# Fitting a nanobody to the antitoxin HicB

This site on the antitoxin HicB from Chromatiales poses a problem of mixed chemistry. A tryptophan and several aliphatic side chains lie among aspartates, glutamates and a strand's exposed backbone, so a binder must cover nonpolar surface while accommodating polar groups that would otherwise be in water.

Target sequence: MNVNCYIYQITWSPEDDAYLGRCVEFPALSWLASTPEEALLGIRQVIADVIADLEINAESIPEPVDKKHYCKAA

Starting nanobody: QVQLQESGGGLVQPGGSLRLSCIASGRTSSIATMGWFRQVPGKERTFVSGIRVFSGSTYYVNSVKGRFTISRDRAKNTVYLQMNSLKPEDTAVYYCAAETRYEPGRYWGQGTQVTVSS

Predicted starting complex, target first:
């Protein structure tokens, strides 16, 4: 599963004094970092880790909701 | 469903070291990330360091990079923060936090006080 095909949102979190990365398809997960670039990289890595764990446990993996606009052509 | 307990805080002189521990209990297999935050009275809580539990990969804010090390022991459901070369500005209440892959929101511990003073 190509994690770059998911929908990521990067926002400033005043409560955490950091940038917050979230992913629409995995709404419970986030990652904090000092820059928006690092927050994006970090949340992608969280999603990749979770997908690997889901595969090991034979659990279903959320499909990207908008592959057309967020997934590079193969 | 996840409970977190910090320990290891205390009073230390500048240049000293402390090791914080955070033990997770409950539905710990669902934890995807853990991290450390700190709060000075009257100020916002700030992010310090995070770890991706499955891979063990880490992140540090610049003010602690090279001085603090986050690590985990998956068998003990424990995350550590080794704090070296401590400075007075590191004085704060340190909180452990976790996110699970199923439920939105962060779980928090009660905090442990770290005081760096001569």
């Amino acid at each position: 599963m190509n994690v770059n095909c998911y929908i990521y949102q990067i926002t400033w979190s005043p409560e955490d004094d950091a940038y917050l990365g979230r992913c629409v398809e995995f709404p419970a997960l986030s990652w904090l970092a000092s820059t928006p670039e690092e927050a994006l990289l970090g949340i992608r890595q969280v999603i990749a880790d979770v997908i690997a764990d889901l595969e090991i446990n034979a659990e279903s993996i959320p499909e990207p909701v908008d592959k057309k606009h967020y997934c590079k052509a193969a | 469903q996840v409970q977190l307990q910090e320990s290891g805080g205390g009073l230390v002189q500048p240049g000293g070291s402390l090791r914080l521990s955070c033990i997770a209990s409950g539905r710990t297999s669902s934890i995807a990330t853990m991290g450390w935050f700190r709060q000075v009275p009257g100020k916002e809580r700030t992010f310090v360091s995070g770890i991706r539990v499955f891979s063990g990969s880490t992140y540090y804010v610049n003010s602690v990079k090279g001085r603090f090390t986050i690590s985990r022991d998956r068998a003990k459901n424990t995350v550590y923060l080794q704090m070296n070369s401590l400075k007075p500005e590191d004085t704060a209440v340190y909180y452990c936090a976790a996110e699970t892959r199923y439920e939105p929101g962060r779980y928090w511990g009660q905090g442990t006080q770290v005081t760096v003073s001569s």

All structures and outcomes here are computed predictions, not laboratory results. Residues are numbered sequentially along each chain, not by an antibody scheme. Each mutant is built on and compared with the reference, meaning the best design so far.

## The loop and strand around the target's tryptophan

P104I changes a CDR3 proline that rests on the target's A28. Here the mutation raises predicted binding, and the mutant becomes the reference. Isoleucine keeps that contact and also reaches the target's P27, so it may cover this small nonpolar patch better in the starting design.

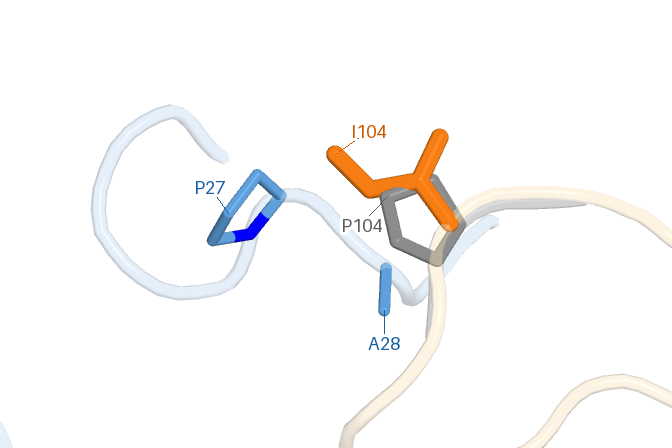
P104I beside target P27 and A28, with the old side chain gray, the new one orange and target residues blue. Only one of the repeated predictions is pictured each time, with dashes for its possible hydrogen bonds; only those that persist from model to model count as bonds in the text.

T33Q replaces a CDR1 threonine nestled against the target's W31 and V46. It is worth a look, because it severely impairs predicted binding. Glutamine keeps both contacts and adds a hydrogen bond to the backbone of target S30. A longer polar side chain probably fits this nonpolar spot too poorly for the new bond to compensate. T33 stays.

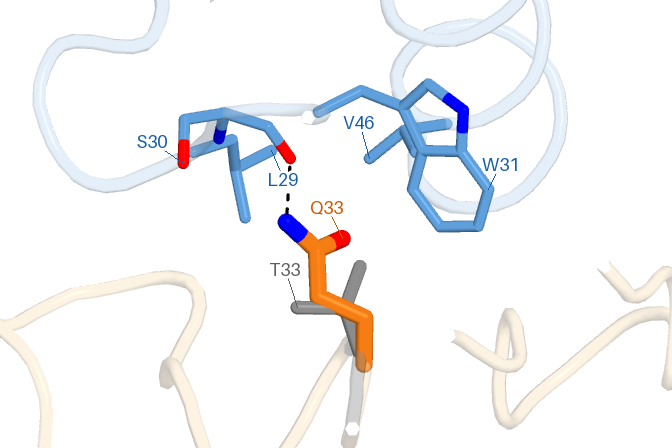
T33Q with target L29, S30, W31 and V46.

Y59F/Y102Q/I104L alters both CDR2 and CDR3. The binder's Y59 lies against target W31, A33 and E38 and hydrogen bonds to S34 and E38, while Y102 hydrogen bonds to target E59 and I104 covers P27 and A28. The combination likely disfavors complex formation strongly and is discarded. No reliable binding geometry emerges, so there are no new contacts to interpret. Phenylalanine lacks tyrosine's hydroxyl, but the loss cannot be assigned to any one mutation.

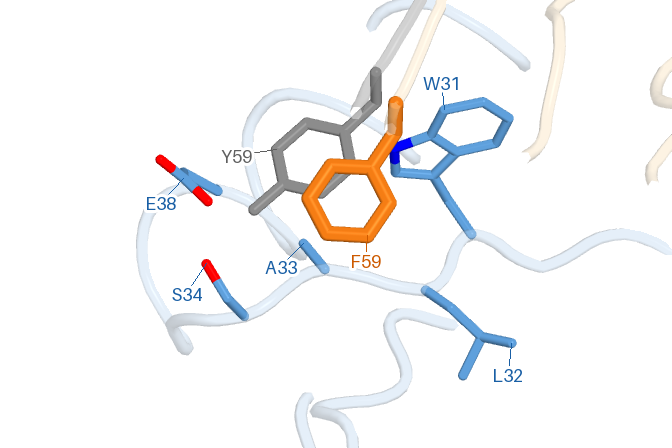
Y59F with target W31, L32, A33, S34 and E38.

## The helix and strand under CDR2 and its neighbors

F54L changes a CDR2 phenylalanine lying on the target's helical residues D49 and D53. This mutant is predicted to bind more tightly and becomes the reference. Leucine retains both contacts and adds target V50, although the binder's R101 loses its salt bridge to target E59. A smaller, more flexible side chain may settle against this acidic helix more easily than an aromatic ring.

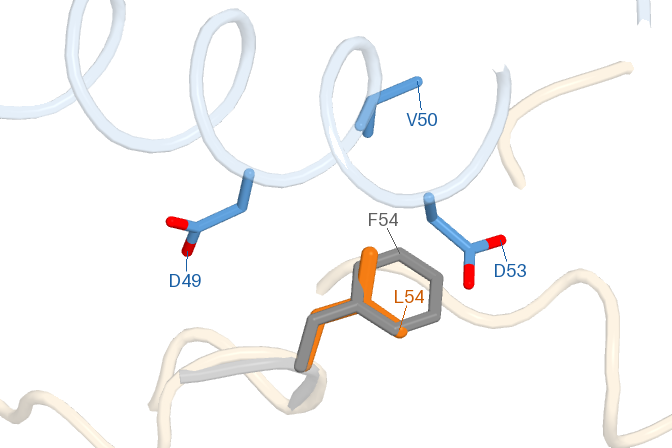
F54L with target D49, V50 and D53.

I51S/R52L/Y59N lies entirely within CDR2. I51 only grazes target W31, R52 lies along W31, Q45 and V46, and Y59 makes its hydrogen bonds to S34 and E38. Here the mutations lower predicted binding sharply and are dropped. The binder's S51 and L52 touch much what their predecessors did. N59 still meets target W31 and A33, but trades the tyrosine's hydrogen bonds for one to the L32 backbone. That trade may be costly, as may putting serine in place of an isoleucine that could support the nanobody's fold.

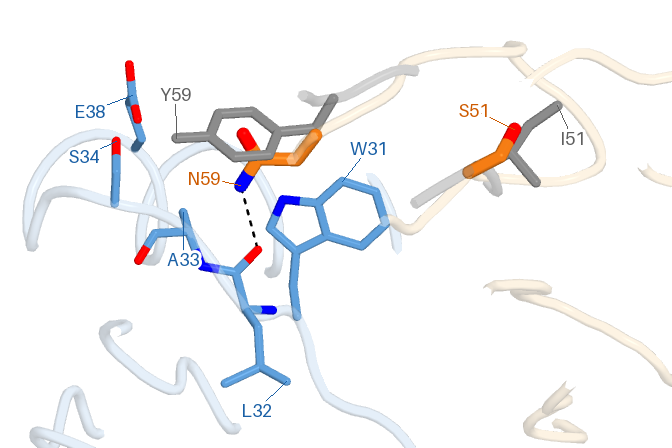
Y59N and I51S with target W31, L32, A33, S34 and E38.

Y102E replaces the CDR3 tyrosine that hydrogen bonds to target E59. It is worth a look, because it doesn't appreciably move predicted binding, so the reference stands. Glutamate merely brushes target A28, while the binder's R101 regains its salt bridge to E59 and touches L29. The tyrosine's bond seems dispensable, perhaps because its neighbor compensates.

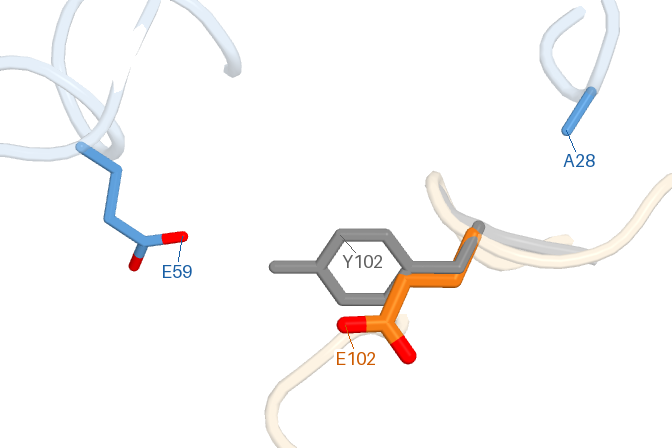
Y102E with target A28 and E59.

T33H returns to the CDR1 threonine against target W31 and V46. It likely disfavors complex formation and is not kept. Like glutamine, histidine preserves those contacts and hydrogen bonds to the backbone of target S30, though its penalty is smaller. Both results suggest that this space suits a compact residue better than a larger polar one.

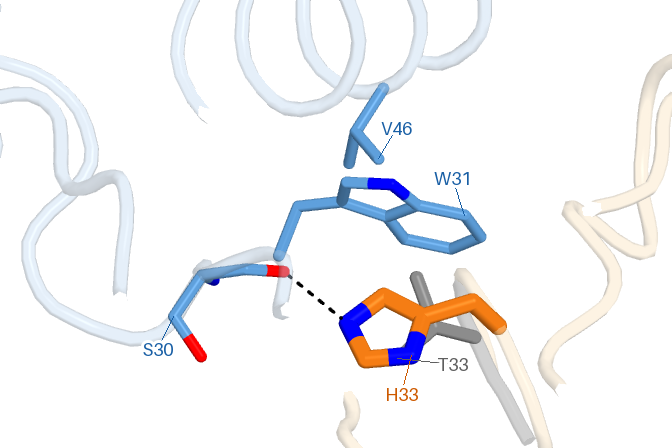
T33H with target S30, W31 and V46.

Y59V changes only the CDR2 tyrosine that spans target W31, A33, S34 and E38. This mutant is predicted to bind far more loosely and is set aside. Valine still touches W31 and A33, but cannot reach E38 or make side-chain hydrogen bonds, and the binder's L54 slips off target V50. With nothing else changed to compensate, the tyrosine's reach and hydroxyl appear to matter.

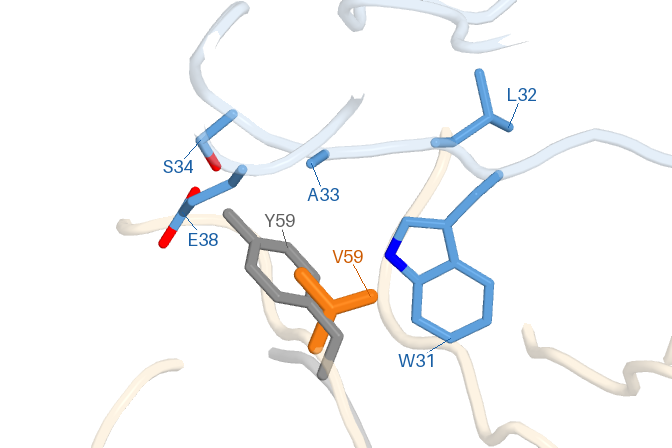
Y59V with target W31, L32, A33, S34 and E38.

Y102M again removes the CDR3 tyrosine's hydrogen bond to target E59. Here the mutation keeps predicted binding about steady, and Y102 is retained. Methionine only skims target A28, and the binder's R101 switches its salt bridge from D53 to E59. Since acidic and nonpolar replacements are both tolerated, position 102 probably contributes little.

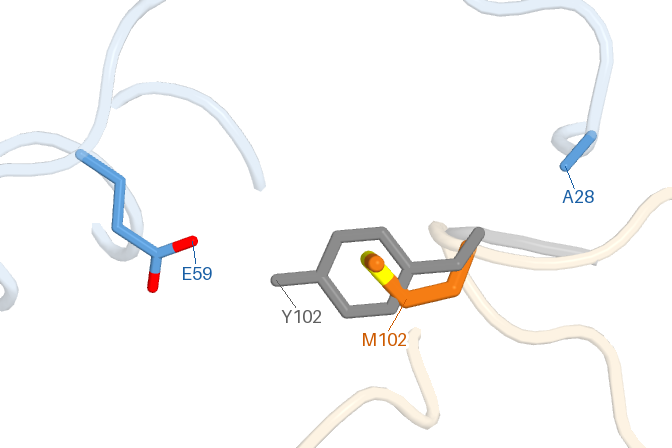
Y102M with target A28 and E59.

R52T/L54F/R101Y changes residues facing the target helix. The binder's R52 touches target W31, Q45 and V46, its L54 touches D49, V50 and D53, and R101 forms a salt bridge with D53. The set is worth a look, because it impairs predicted binding; it is not carried forward. T52 exchanges target Q45 for D49, F54 spreads onto A52 and I56, and Y101 lies on target V50, D53 and L54, hydrogen bonding to D53. Meanwhile the framework loses contacts with target D16, D17 and A18. Restoring phenylalanine may contribute, given the F54L result, but its share is not isolated.

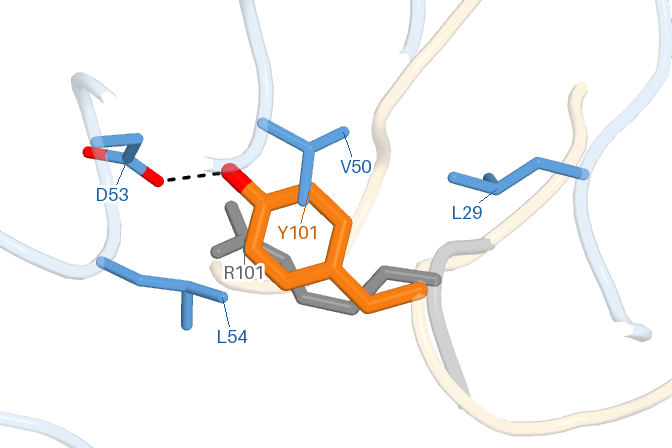
R101Y with target L29, V50, D53 and L54.

G50N/R52M/Y59D reworks the CDR2 surface over target W31. G50 hardly reaches that ring, R52 lies along it and Q45 and V46, and Y59 hydrogen bonds to S34 and E38. The combination likely favors complex formation and becomes the reference. The binder's N50 now presses on W31 and hydrogen bonds to the backbone of target L32, while M52 adds G42 to the arginine's contacts. D59 touches W31 and A33, but lacks the tyrosine's hydrogen bonds and sits near the like charge of target E38. Better packing at 50 and 52 may outweigh those drawbacks, though no mutant separates the contributions.

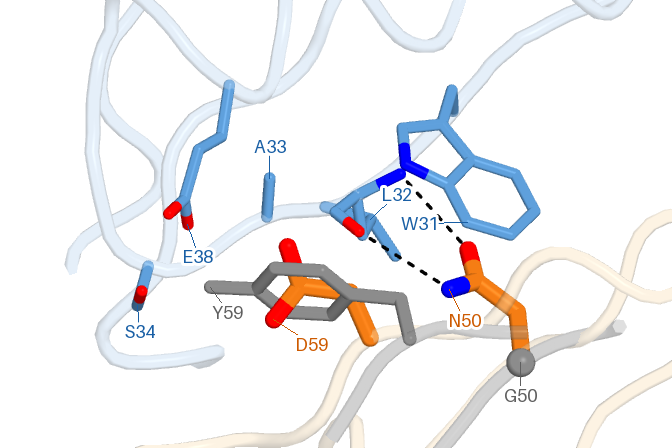
Y59D and G50N with target W31, L32, A33, S34 and E38.

## The acidic helix face and the CDR3 contacts

L54Q replaces the CDR2 leucine, which now touches target D49 and D53. This mutant is predicted to bind much like the reference, so leucine stays. Glutamine touches only D49. Its tolerance suggests that the earlier gain at this position came more from removing the ring than from leucine's hydrophobicity.

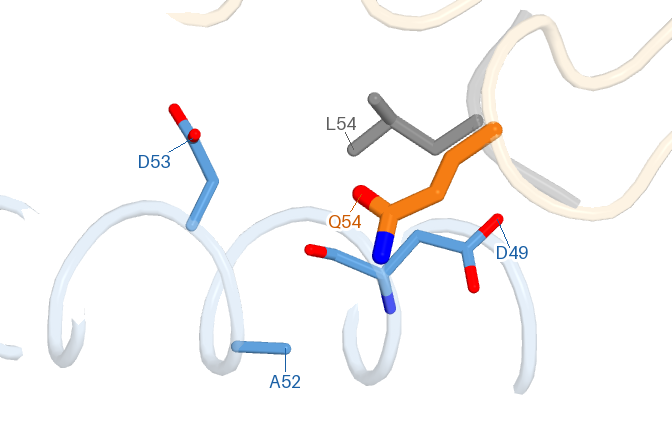
L54Q with target D49, A52 and D53.

R101S shortens the CDR3 arginine that lies on target V50 and L54 and pairs with D53. Here the mutation keeps predicted binding roughly steady and is not adopted. Serine retains only the V50 contact, and the binder's Y102 loses its bond to target E59. These interactions may be worth little overall, as is common when water competes for charged groups.

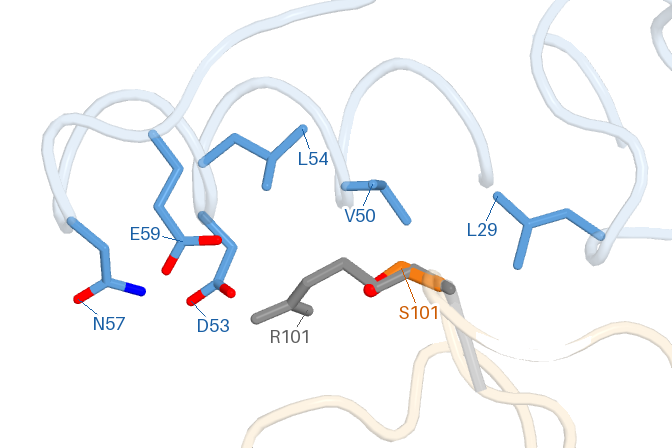
R101S with target L29, V50, D53, L54, N57 and E59.

D59W/R101K/Y102S changes the CDR2 aspartate on target W31 and A33, the CDR3 arginine paired with D53, and the tyrosine near target E59. It is worth a look, because it greatly impairs predicted binding, leaving the reference in place. W59 touches target W31, A33 and E38, K101 keeps the D53 salt bridge, and S102 grazes A28. Framework contacts around target E15 and D16 also rearrange. Because positions 101 and 102 tolerate other single mutations, the bulky tryptophan is the leading suspect, though it is not tested alone.

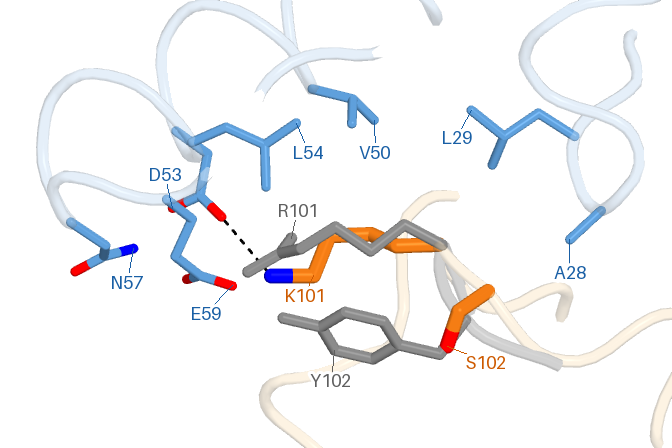
R101K and Y102S with target A28, L29, V50, D53, L54, N57 and E59.

I104P restores the original CDR3 proline where isoleucine covers target P27 and A28. It likely leaves complex formation about unchanged, and isoleucine is kept. Proline now touches both residues as well, so isoleucine's earlier advantage may depend on the rest of the interface.

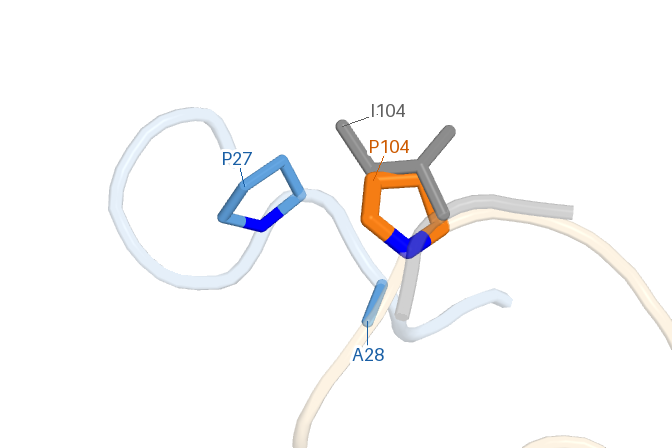
I104P with target P27 and A28.

A32V/T58M/E99Y involves all the CDRs. The binder's A32 lightly touches target L29, V46 and V50, T58 grazes W31, and E99 lies on L29 and S30, hydrogen bonding to the side chain and backbone of S30. This mutant is predicted to bind more loosely and is not kept. V32 packs against target L29 and V50, M58 remains peripheral, and Y99 only brushes S30. Losing the glutamate's hydrogen bonds is a plausible cause, but the other mutations may contribute.

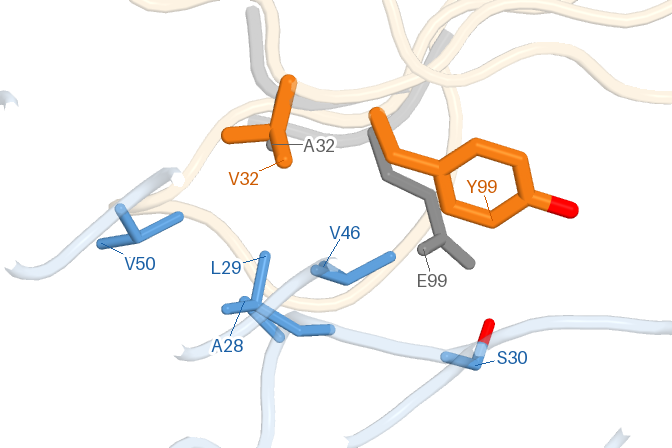
A32V and E99Y with target A28, L29, S30, V46 and V50.

## What the HicB surface asks of a binder

The best design overall carries G50N/R52M/F54L/Y59D/P104I. It is predicted to bind far better than the starting nanobody, and its interface is modelled with confidence.

Final nanobody: QVQLQESGGGLVQPGGSLRLSCIASGRTSSIATMGWFRQVPGKERTFVSNIMVLSGSTDYVNSVKGRFTISRDRAKNTVYLQMNSLKPEDTAVYYCAAETRYEIGRYWGQGTQVTVSS

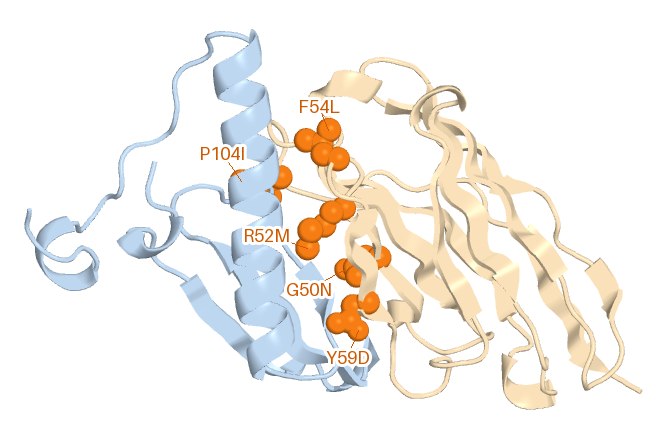
The whole final complex, with the target pale blue, the binder pale orange and side chains that differ from the start as orange spheres.

The predictions favor close packing around target W31 and V46, with hydrogen bonds to the adjoining backbone. On the binder, that means a compact threonine at 33, asparagine at 50 reaching the backbone of target L32, and methionine at 52 along the helix. Binder position 59 depends on context: tyrosine is strongly preferred to valine beside G50 and R52, while aspartate is supported only together with N50 and M52. The binder's E99 appears worth keeping for its bonds to target S30, and framework F37 and F47 cover target L32, although neither is varied.

Toward the edges, the predictions favor leucine over phenylalanine at binder position 54, with glutamine about equal to leucine, and a nonpolar residue such as isoleucine at 104. Positions 101 and 102 are permissive despite the acidic surface they face. The changes to avoid are larger polar residues at 33, an uncompensated loss of tyrosine at 59 and, less certainly, tryptophan at 59 or tyrosine at 99.